# Side-chain changes in a minibinder against a bacterial RES domain-containing protein

Target, a bacterial RES domain-containing protein: MVVYRIARSKFAKDLSGEGARLAGGRWNHKGTPVIYAAESRSLAALEALVHMSQAEFLIKRKVVTIEIPKSIIPKTIKTSDLPKAWRRYPPFFKLADIGTEWALEKKDLLLRVPSAVIPEEFNILINPLHPDIKLVKISRIEDFVYDNRLQNSMK

Starting binder: HKMTKKEFLKRADELGASLEKIAKKRKMKKSLKKIKKAMKKIKKKAKKKSIDPEKYGSYLADILEKSQNPDFDLEDGVDILEAVLDKIENE

The two are predicted to dock like this:
């Protein structure tokens, strides 16, 4: 399977999940490392964009292509298993409980979660604590540039 | 009221002072050098080129606001500052 991240250049090679460990995210509490990826470049780009300020938009980014053996089957979280308002911001703590528990159990390398941005599409969380993390390979790192018109609509 | 060139340069001085203070307090010598270099170039370009003070002033204001957060990552601020300089240099 192939998944994608939009990352700042200094984090493009990172598979430790340190950024999410420090900041927390929708699916992890601070202190638990997780790698957030998307099933498409467009979803990865949109997920990054929704949190950017005007100045952050100027930072150079990479699109990171990540390859995972097809034999690795993700654990999938269904929308029906989530609270009705699960897409809200700020996220429910329960979502971070789910992802943190998955990461610490180390049963599954991959957690496939619905996107809060495009709920019919999926993000792939990668567990850096799982023994099979060594099977996760970065196959490409390329410059990524948002269309400047996206910045002009930011407020 | 649109930001004037004079107001932009004053904002740049305020930002430079704020970031340098943080860099010194956290003993980040490499970042301090980058901040001083970038701010000097930004001010020099703004004096000699016709830039949009409102547009570039809003970037500096964004960085300054972020710098007030106790969790502010100074290296992120440096990266943004250098990106602002690059944008000015390519316009």

All structures and binding outcomes described here were predicted by computation, and none was checked by measurement.

## 1. D62K

Binder Asp62, in helix 3, hydrogen-bonded to target Ser53 and the backbone of Ala55, and also packed against Ala55. With lysine there, the mutant was a far poorer predicted binder than the starting design, which remained the incumbent. No reliable bound arrangement emerged. A long, positive side chain probably could not replace a short hydrogen-bond acceptor.

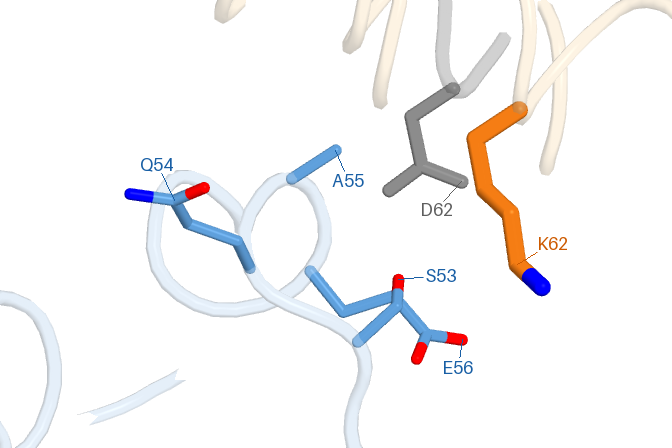
The D62K change beside target Ser53, Gln54, Ala55 and Glu56, with the old side chain gray, the new one orange and target residues blue. Throughout, dashed lines are the polar contacts of just the one model drawn; some don't hold up in repeat predictions, and the text doesn't count them.

## 2. D62M

The same aspartate, with its bonds to target Ser53 and Ala55, became methionine. The modelled interface deteriorated sharply, and the change was dropped. The binder's placement was again uncertain. Since methionine is uncharged, the likely problem in both mutants was loss of the carboxylate's hydrogen bonds.

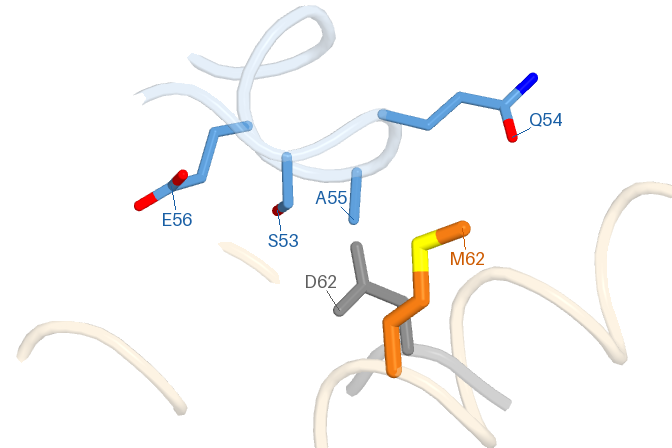
D62M with target Ser53, Gln54, Ala55 and Glu56.

## 3. Y59L and K66Q

In helix 3, binder Tyr59 packed against target Gln54, Leu58 and Gln151 and hydrogen-bonded to Gln151, while binder Lys66 hydrogen-bonded to target Ser53 and lay against Glu56. The double mutant was expected to be a weaker binder and was discarded. Gln66 preserved the lysine's contacts. Leu59 touched Gln54, Ala55 and Leu58 but missed Gln151, a plausible cost, although the two changes could not be separated.

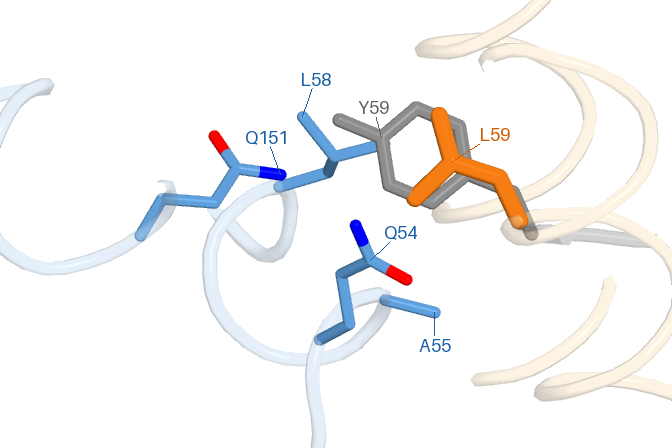
Y59L with target Gln54, Ala55, Leu58 and Gln151.

## 4. D86P

Binder Asp86, in helix 4, had no persistent contact with the target. Proline gave a poorer predicted binder, so the incumbent stood. Pro86 made no lasting contact either, though binder Asp76 now touched target Ile59. Proline lacks a backbone amide hydrogen and may have disturbed this target-facing helix.

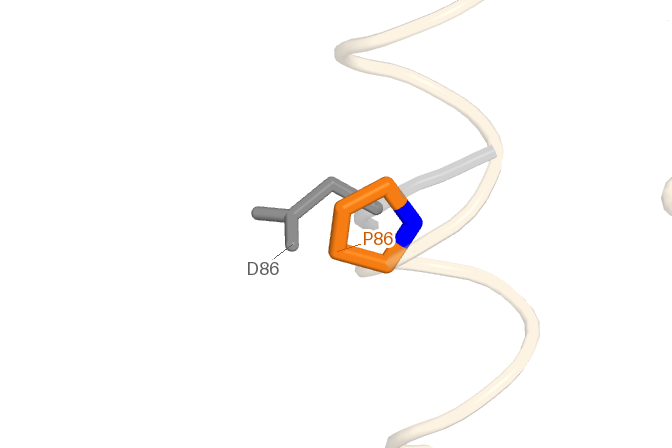
D86P, with the old binder laid onto the new pose and no target residue close enough to draw.

## 5. D86E

The same non-contacting aspartate was lengthened to glutamate. The modelled interface was about as good as before, and the change was not kept. Glu86 reached target Lys60 to form a salt bridge, but such pairs, when exposed to water, often contribute little.

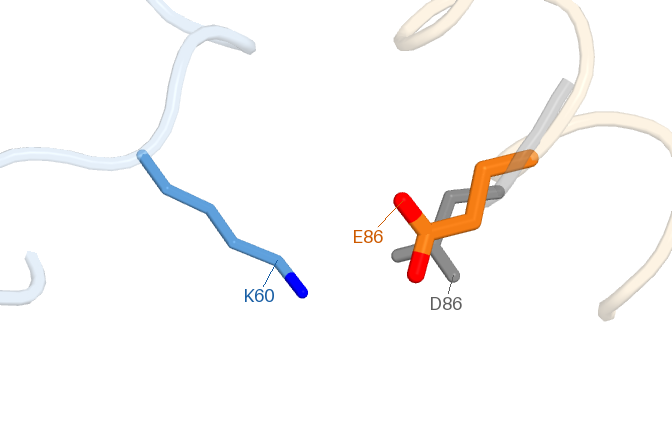
D86E with target Lys60.

## 6. D73N

Binder Asp73 lay in the loop before helix 4, without a steady target contact. The asparagine mutant was a better predicted binder and became the incumbent. Asn73 also stayed clear of the target, but binder Asp71 gained a salt bridge to target Lys30. Meanwhile, binder Tyr59 lost its packing on target Gln151, and binder Asp76 its bridge to target Lys10. Removing a charge may have resettled this acidic loop, though the contacts did not clearly explain the gain.

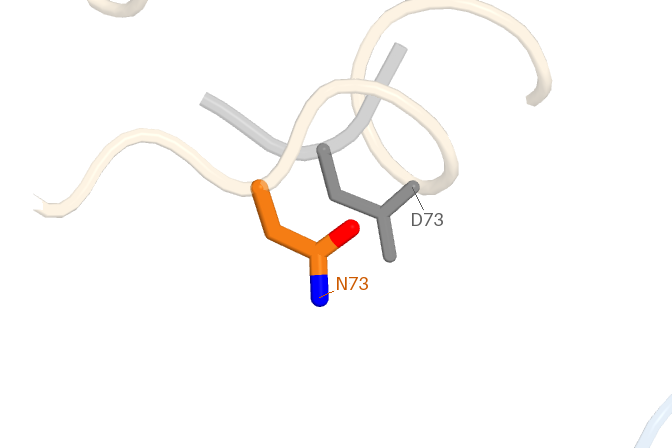
D73N, with no target residue near enough to draw.

## 7. K66T

In the incumbent, binder Lys66 hydrogen-bonded to target Ser53 and both packed and formed a salt bridge with Glu56. With threonine, the modelled interface deteriorated, and lysine was retained. Thr66 held no steady contact, presumably being too short to reach either partner.

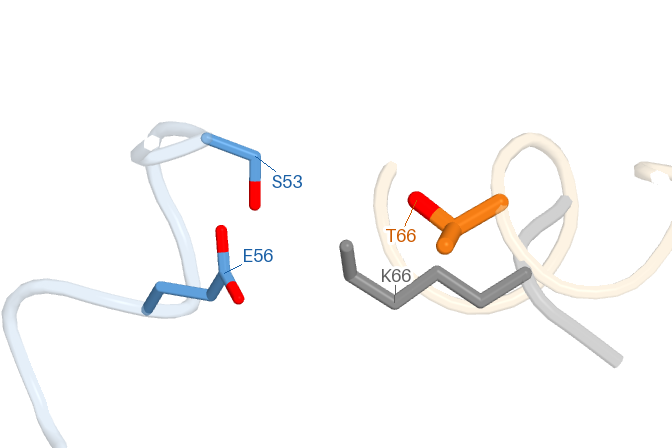
K66T with target Ser53 and Glu56.

## 8. E75D and D76L

In helix 4, binder Glu75 had no lasting target contact, whereas its neighbor Asp76 packed and formed a salt bridge with target Arg8. This mutant was expected to be a stronger binder, and both changes were carried forward. Asp75 formed salt bridges with target Arg8 and Lys10, Leu76 packed on Arg8, and binder Ile80 gained contact with target Glu56. The pair seemed to divide the work, one supplying charge and the other nonpolar surface, but neither could be credited alone.

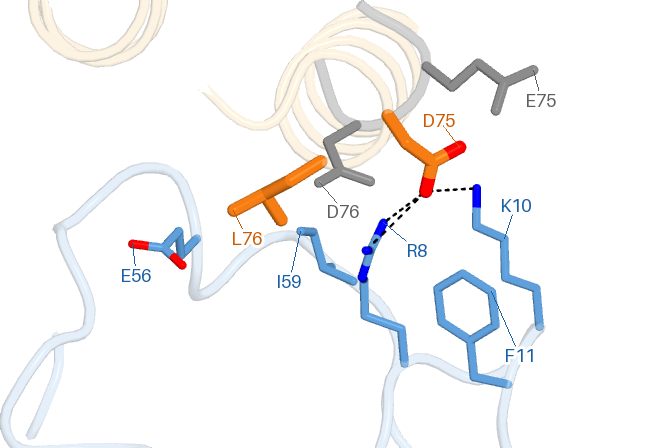
E75D and D76L with target Arg8, Lys10, Phe11, Glu56 and Ile59.

## 9. D71E and L76N

Binder Asp71, in the loop, formed a salt bridge with target Lys30, and binder Leu76 rested on target Arg8. Changing both produced a poorer predicted binder, which was set aside. Glu71 kept the bridge and Asn76 hydrogen-bonded to Arg8, but binder Asp75 lost its bridges to Arg8 and Lys10, and binder Ile80 left target Glu56. Leucine may have helped position its neighbors, although a cost from Glu71 could not be excluded.

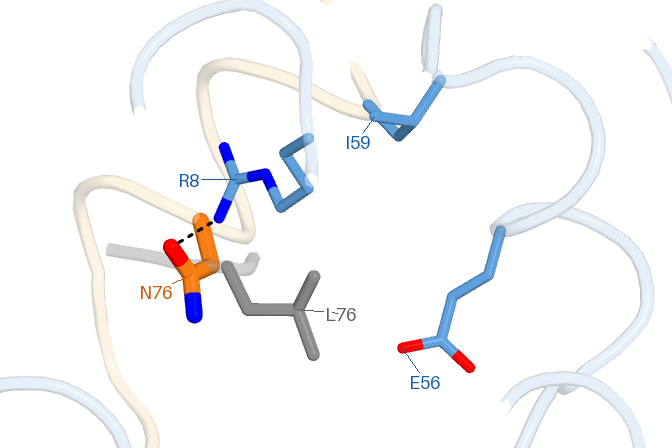
L76N with target Arg8, Glu56 and Ile59.

## 10. K24I

Binder Lys24, in helix 1, did not steadily touch the target. Isoleucine left predicted binding essentially unchanged and was not adopted. It made no contact either, consistent with a position outside the interface.

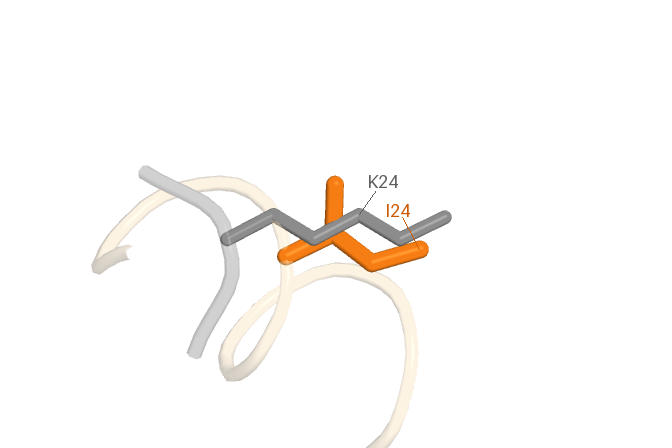
K24I, with no target residue close enough to show.

## 11. K29P

Binder Lys29, in helix 2, likewise lacked a persistent target contact. The proline mutant was a comparable predicted binder, and the incumbent stayed. Pro29 also remained off the target. Any backbone disturbance probably mattered less here than in helix 4.

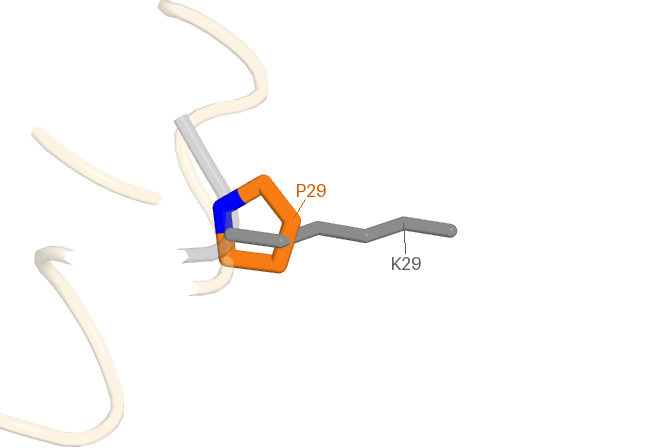
K29P, with no target residue within drawing range.

## 12. Y59L

Binder Tyr59 now packed against target Gln54, Ala55 and Leu58 and hydrogen-bonded to Gln151. With leucine as the only change, the mutant was expected to be a weaker binder and was not kept. Leu59 touched only Gln54 and Ala55. It apparently lacked the ring's reach and the hydroxyl for Gln151, suggesting that it had also contributed to the decline in mutant 3.

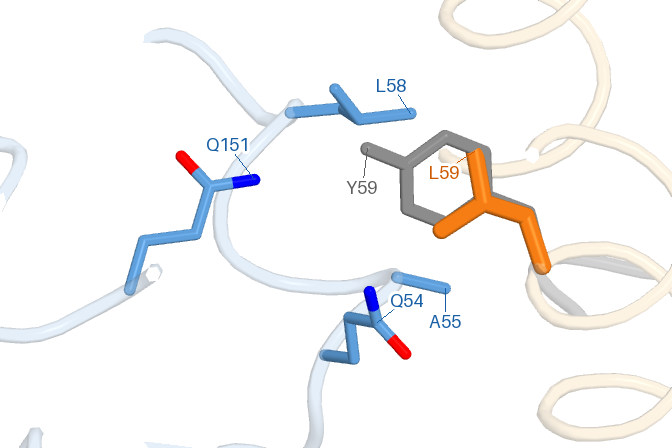
Y59L with target Gln54, Ala55, Leu58 and Gln151.

## 13. Y59N

The same tyrosine, spanning target Gln54, Ala55, Leu58 and Gln151, became asparagine. The modelled interface deteriorated greatly, so tyrosine stayed. Asn59 touched only Ala55 and Leu58. Binder Asp62 lost a hydrogen bond to the backbone of target Gln54, and binder Lys66 lost its bond to target Ser53 and its packing on Glu56. A small polar group seemed unable to seat helix 3 as the ring had.

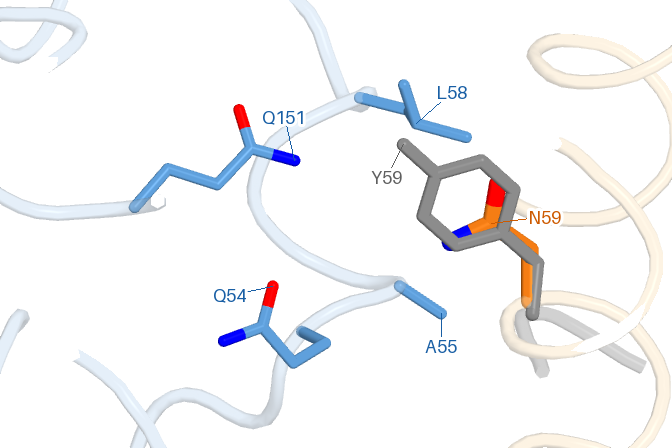
Y59N with target Gln54, Ala55, Leu58 and Gln151.

## 14. S58Q and D79W

Binder Ser58, in helix 3, only grazed target Gln54. Binder Asp79, in helix 4, formed salt bridges with target Arg8 and Lys10 and packed on Lys10. The double mutant was a much poorer predicted binder and was discarded. Gln58 still just brushed Gln54, while Trp79 lay against target Arg8, Lys10, Phe11 and Ile59. The salt bridges from binder positions 79 and 75 disappeared, as did binder Ile80's contact with target Glu56. Broader packing probably could not repay the lost charge pairing, though D79W was not tested alone.

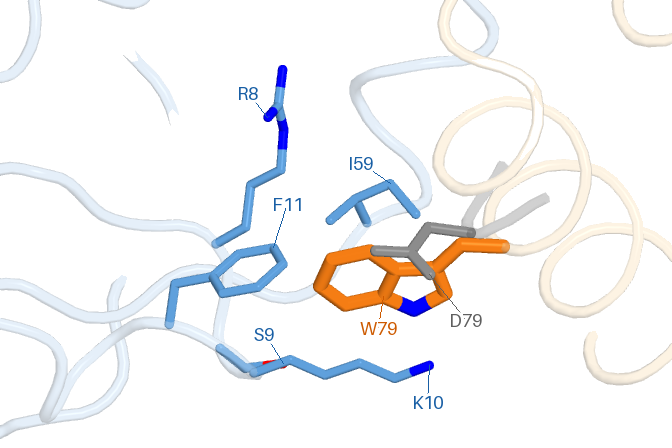
D79W with target Arg8, Ser9, Lys10, Phe11 and Ile59.

## 15. I80A

Binder Ile80, in helix 4, packed against target Ala55, Glu56 and Ile59. With alanine, the modelled interface improved, and this mutant became the incumbent. Ala80 kept the same partners, and binder Asp62, Ile63 and Leu76 gained packing on target Gln54, Ala55 and Glu56, respectively. Binder Lys66 gave up its hydrogen bond to target Ser53 and its packing on Glu56. The smaller side chain probably let the helices settle closer to the target.

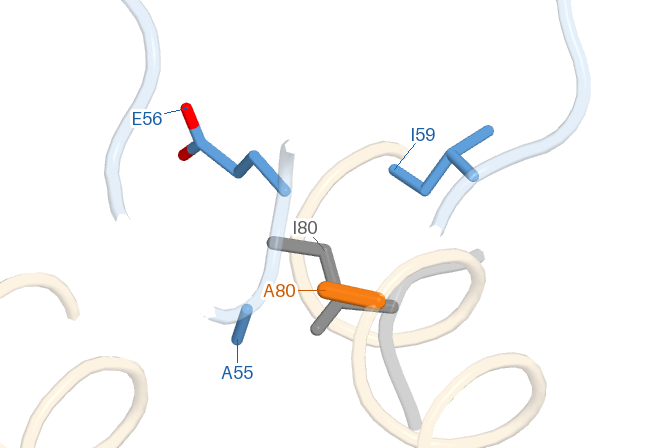
I80A with target Ala55, Glu56 and Ile59.

## 16. A83P

Binder Ala83, in helix 4, sat against target Leu58 and Ile59. The proline mutant was expected to be a far weaker binder, and alanine was retained. Pro83 touched the same residues, but binder Asp62 lost its packing on target Gln54 and Ala55, and binder Ala80 on target Glu56. Distortion of helix 4 had probably shifted the wider interface.

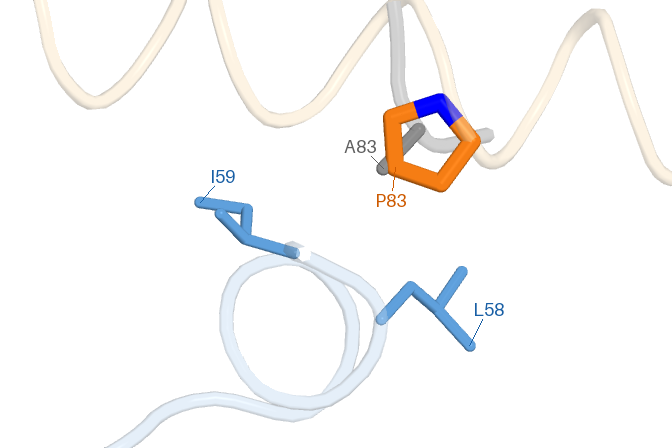
A83P with target Leu58 and Ile59.

## 17. Y59M and A80V

Binder Tyr59 packed against target Gln54, Ala55, Leu58 and Gln151 and hydrogen-bonded to Gln151, while binder Ala80 touched target Ala55, Glu56 and Ile59. Together the changes gave a much poorer predicted binder, and neither was kept. Val80 held alanine's contacts, but Met59 reached only Ala55 and Leu58. Binder Asp62 lost its packing on target Gln54 and its hydrogen bonds to Ser53 and the Ala55 backbone. Losing the ring and adding bulk at position 80 could each have contributed.

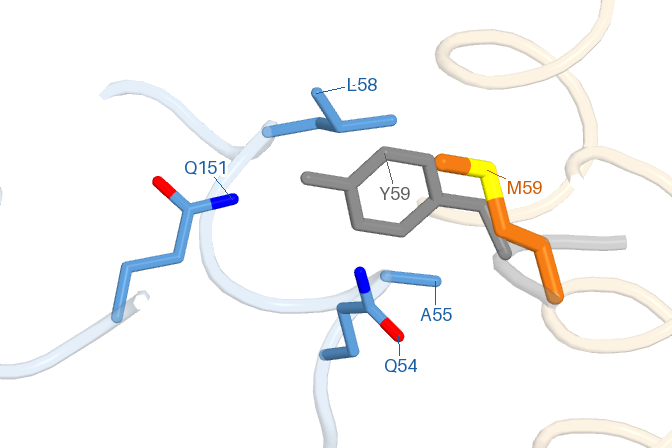
Y59M with target Gln54, Ala55, Leu58 and Gln151.

## The best design and what the target favored

Mutant 15 was the best design, carrying D73N, E75D, D76L and I80A. It was a far better predicted binder than the starting design, and its interface was modelled with confidence.

Final binder: HKMTKKEFLKRADELGASLEKIAKKRKMKKSLKKIKKAMKKIKKKAKKKSIDPEKYGSYLADILEKSQNPDFNLDLGVDALEAVLDKIENE

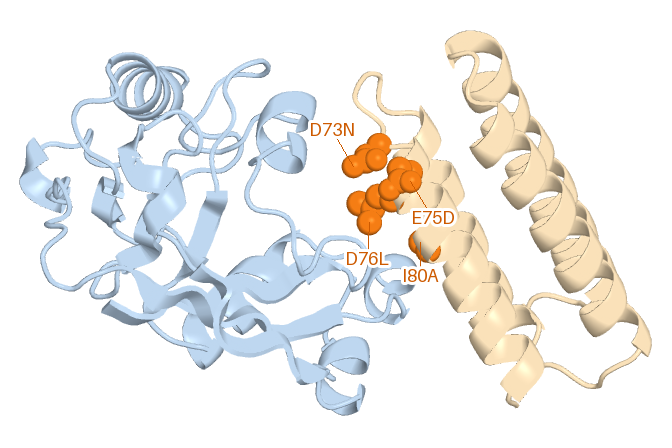
The whole final complex, with the target pale blue, the binder pale orange and the side chains that differ from the start as orange spheres.

On binder helix 3, the predictions favored tyrosine at position 59, covering target Gln54, Ala55 and Leu58 and hydrogen-bonding to Gln151. They also favored a short acceptor, aspartate, at 62 for target Ser53 and the Ala55 backbone, and a long, positive lysine at 66 for target Glu56.

In the binder's loop and helix 4, the preferred design set acids against the target's basic residues: Asp71 against Lys30, and Asp75 and Asp79 against Arg8 and Lys10. Neutral asparagine suited binder position 73, and Leu76 supplied nonpolar packing on target Arg8 and Glu56. Small alanines at binder positions 80 and 83 fitted the target surface from Ala55 to Ile59, flanked by binder Ile63 and Lys87.

The predictions argued against replacing binder Tyr59 or Asp62, shortening Lys66 to threonine, placing bulk at position 80, putting proline in helix 4 and, less certainly, giving up the charge of Asp79.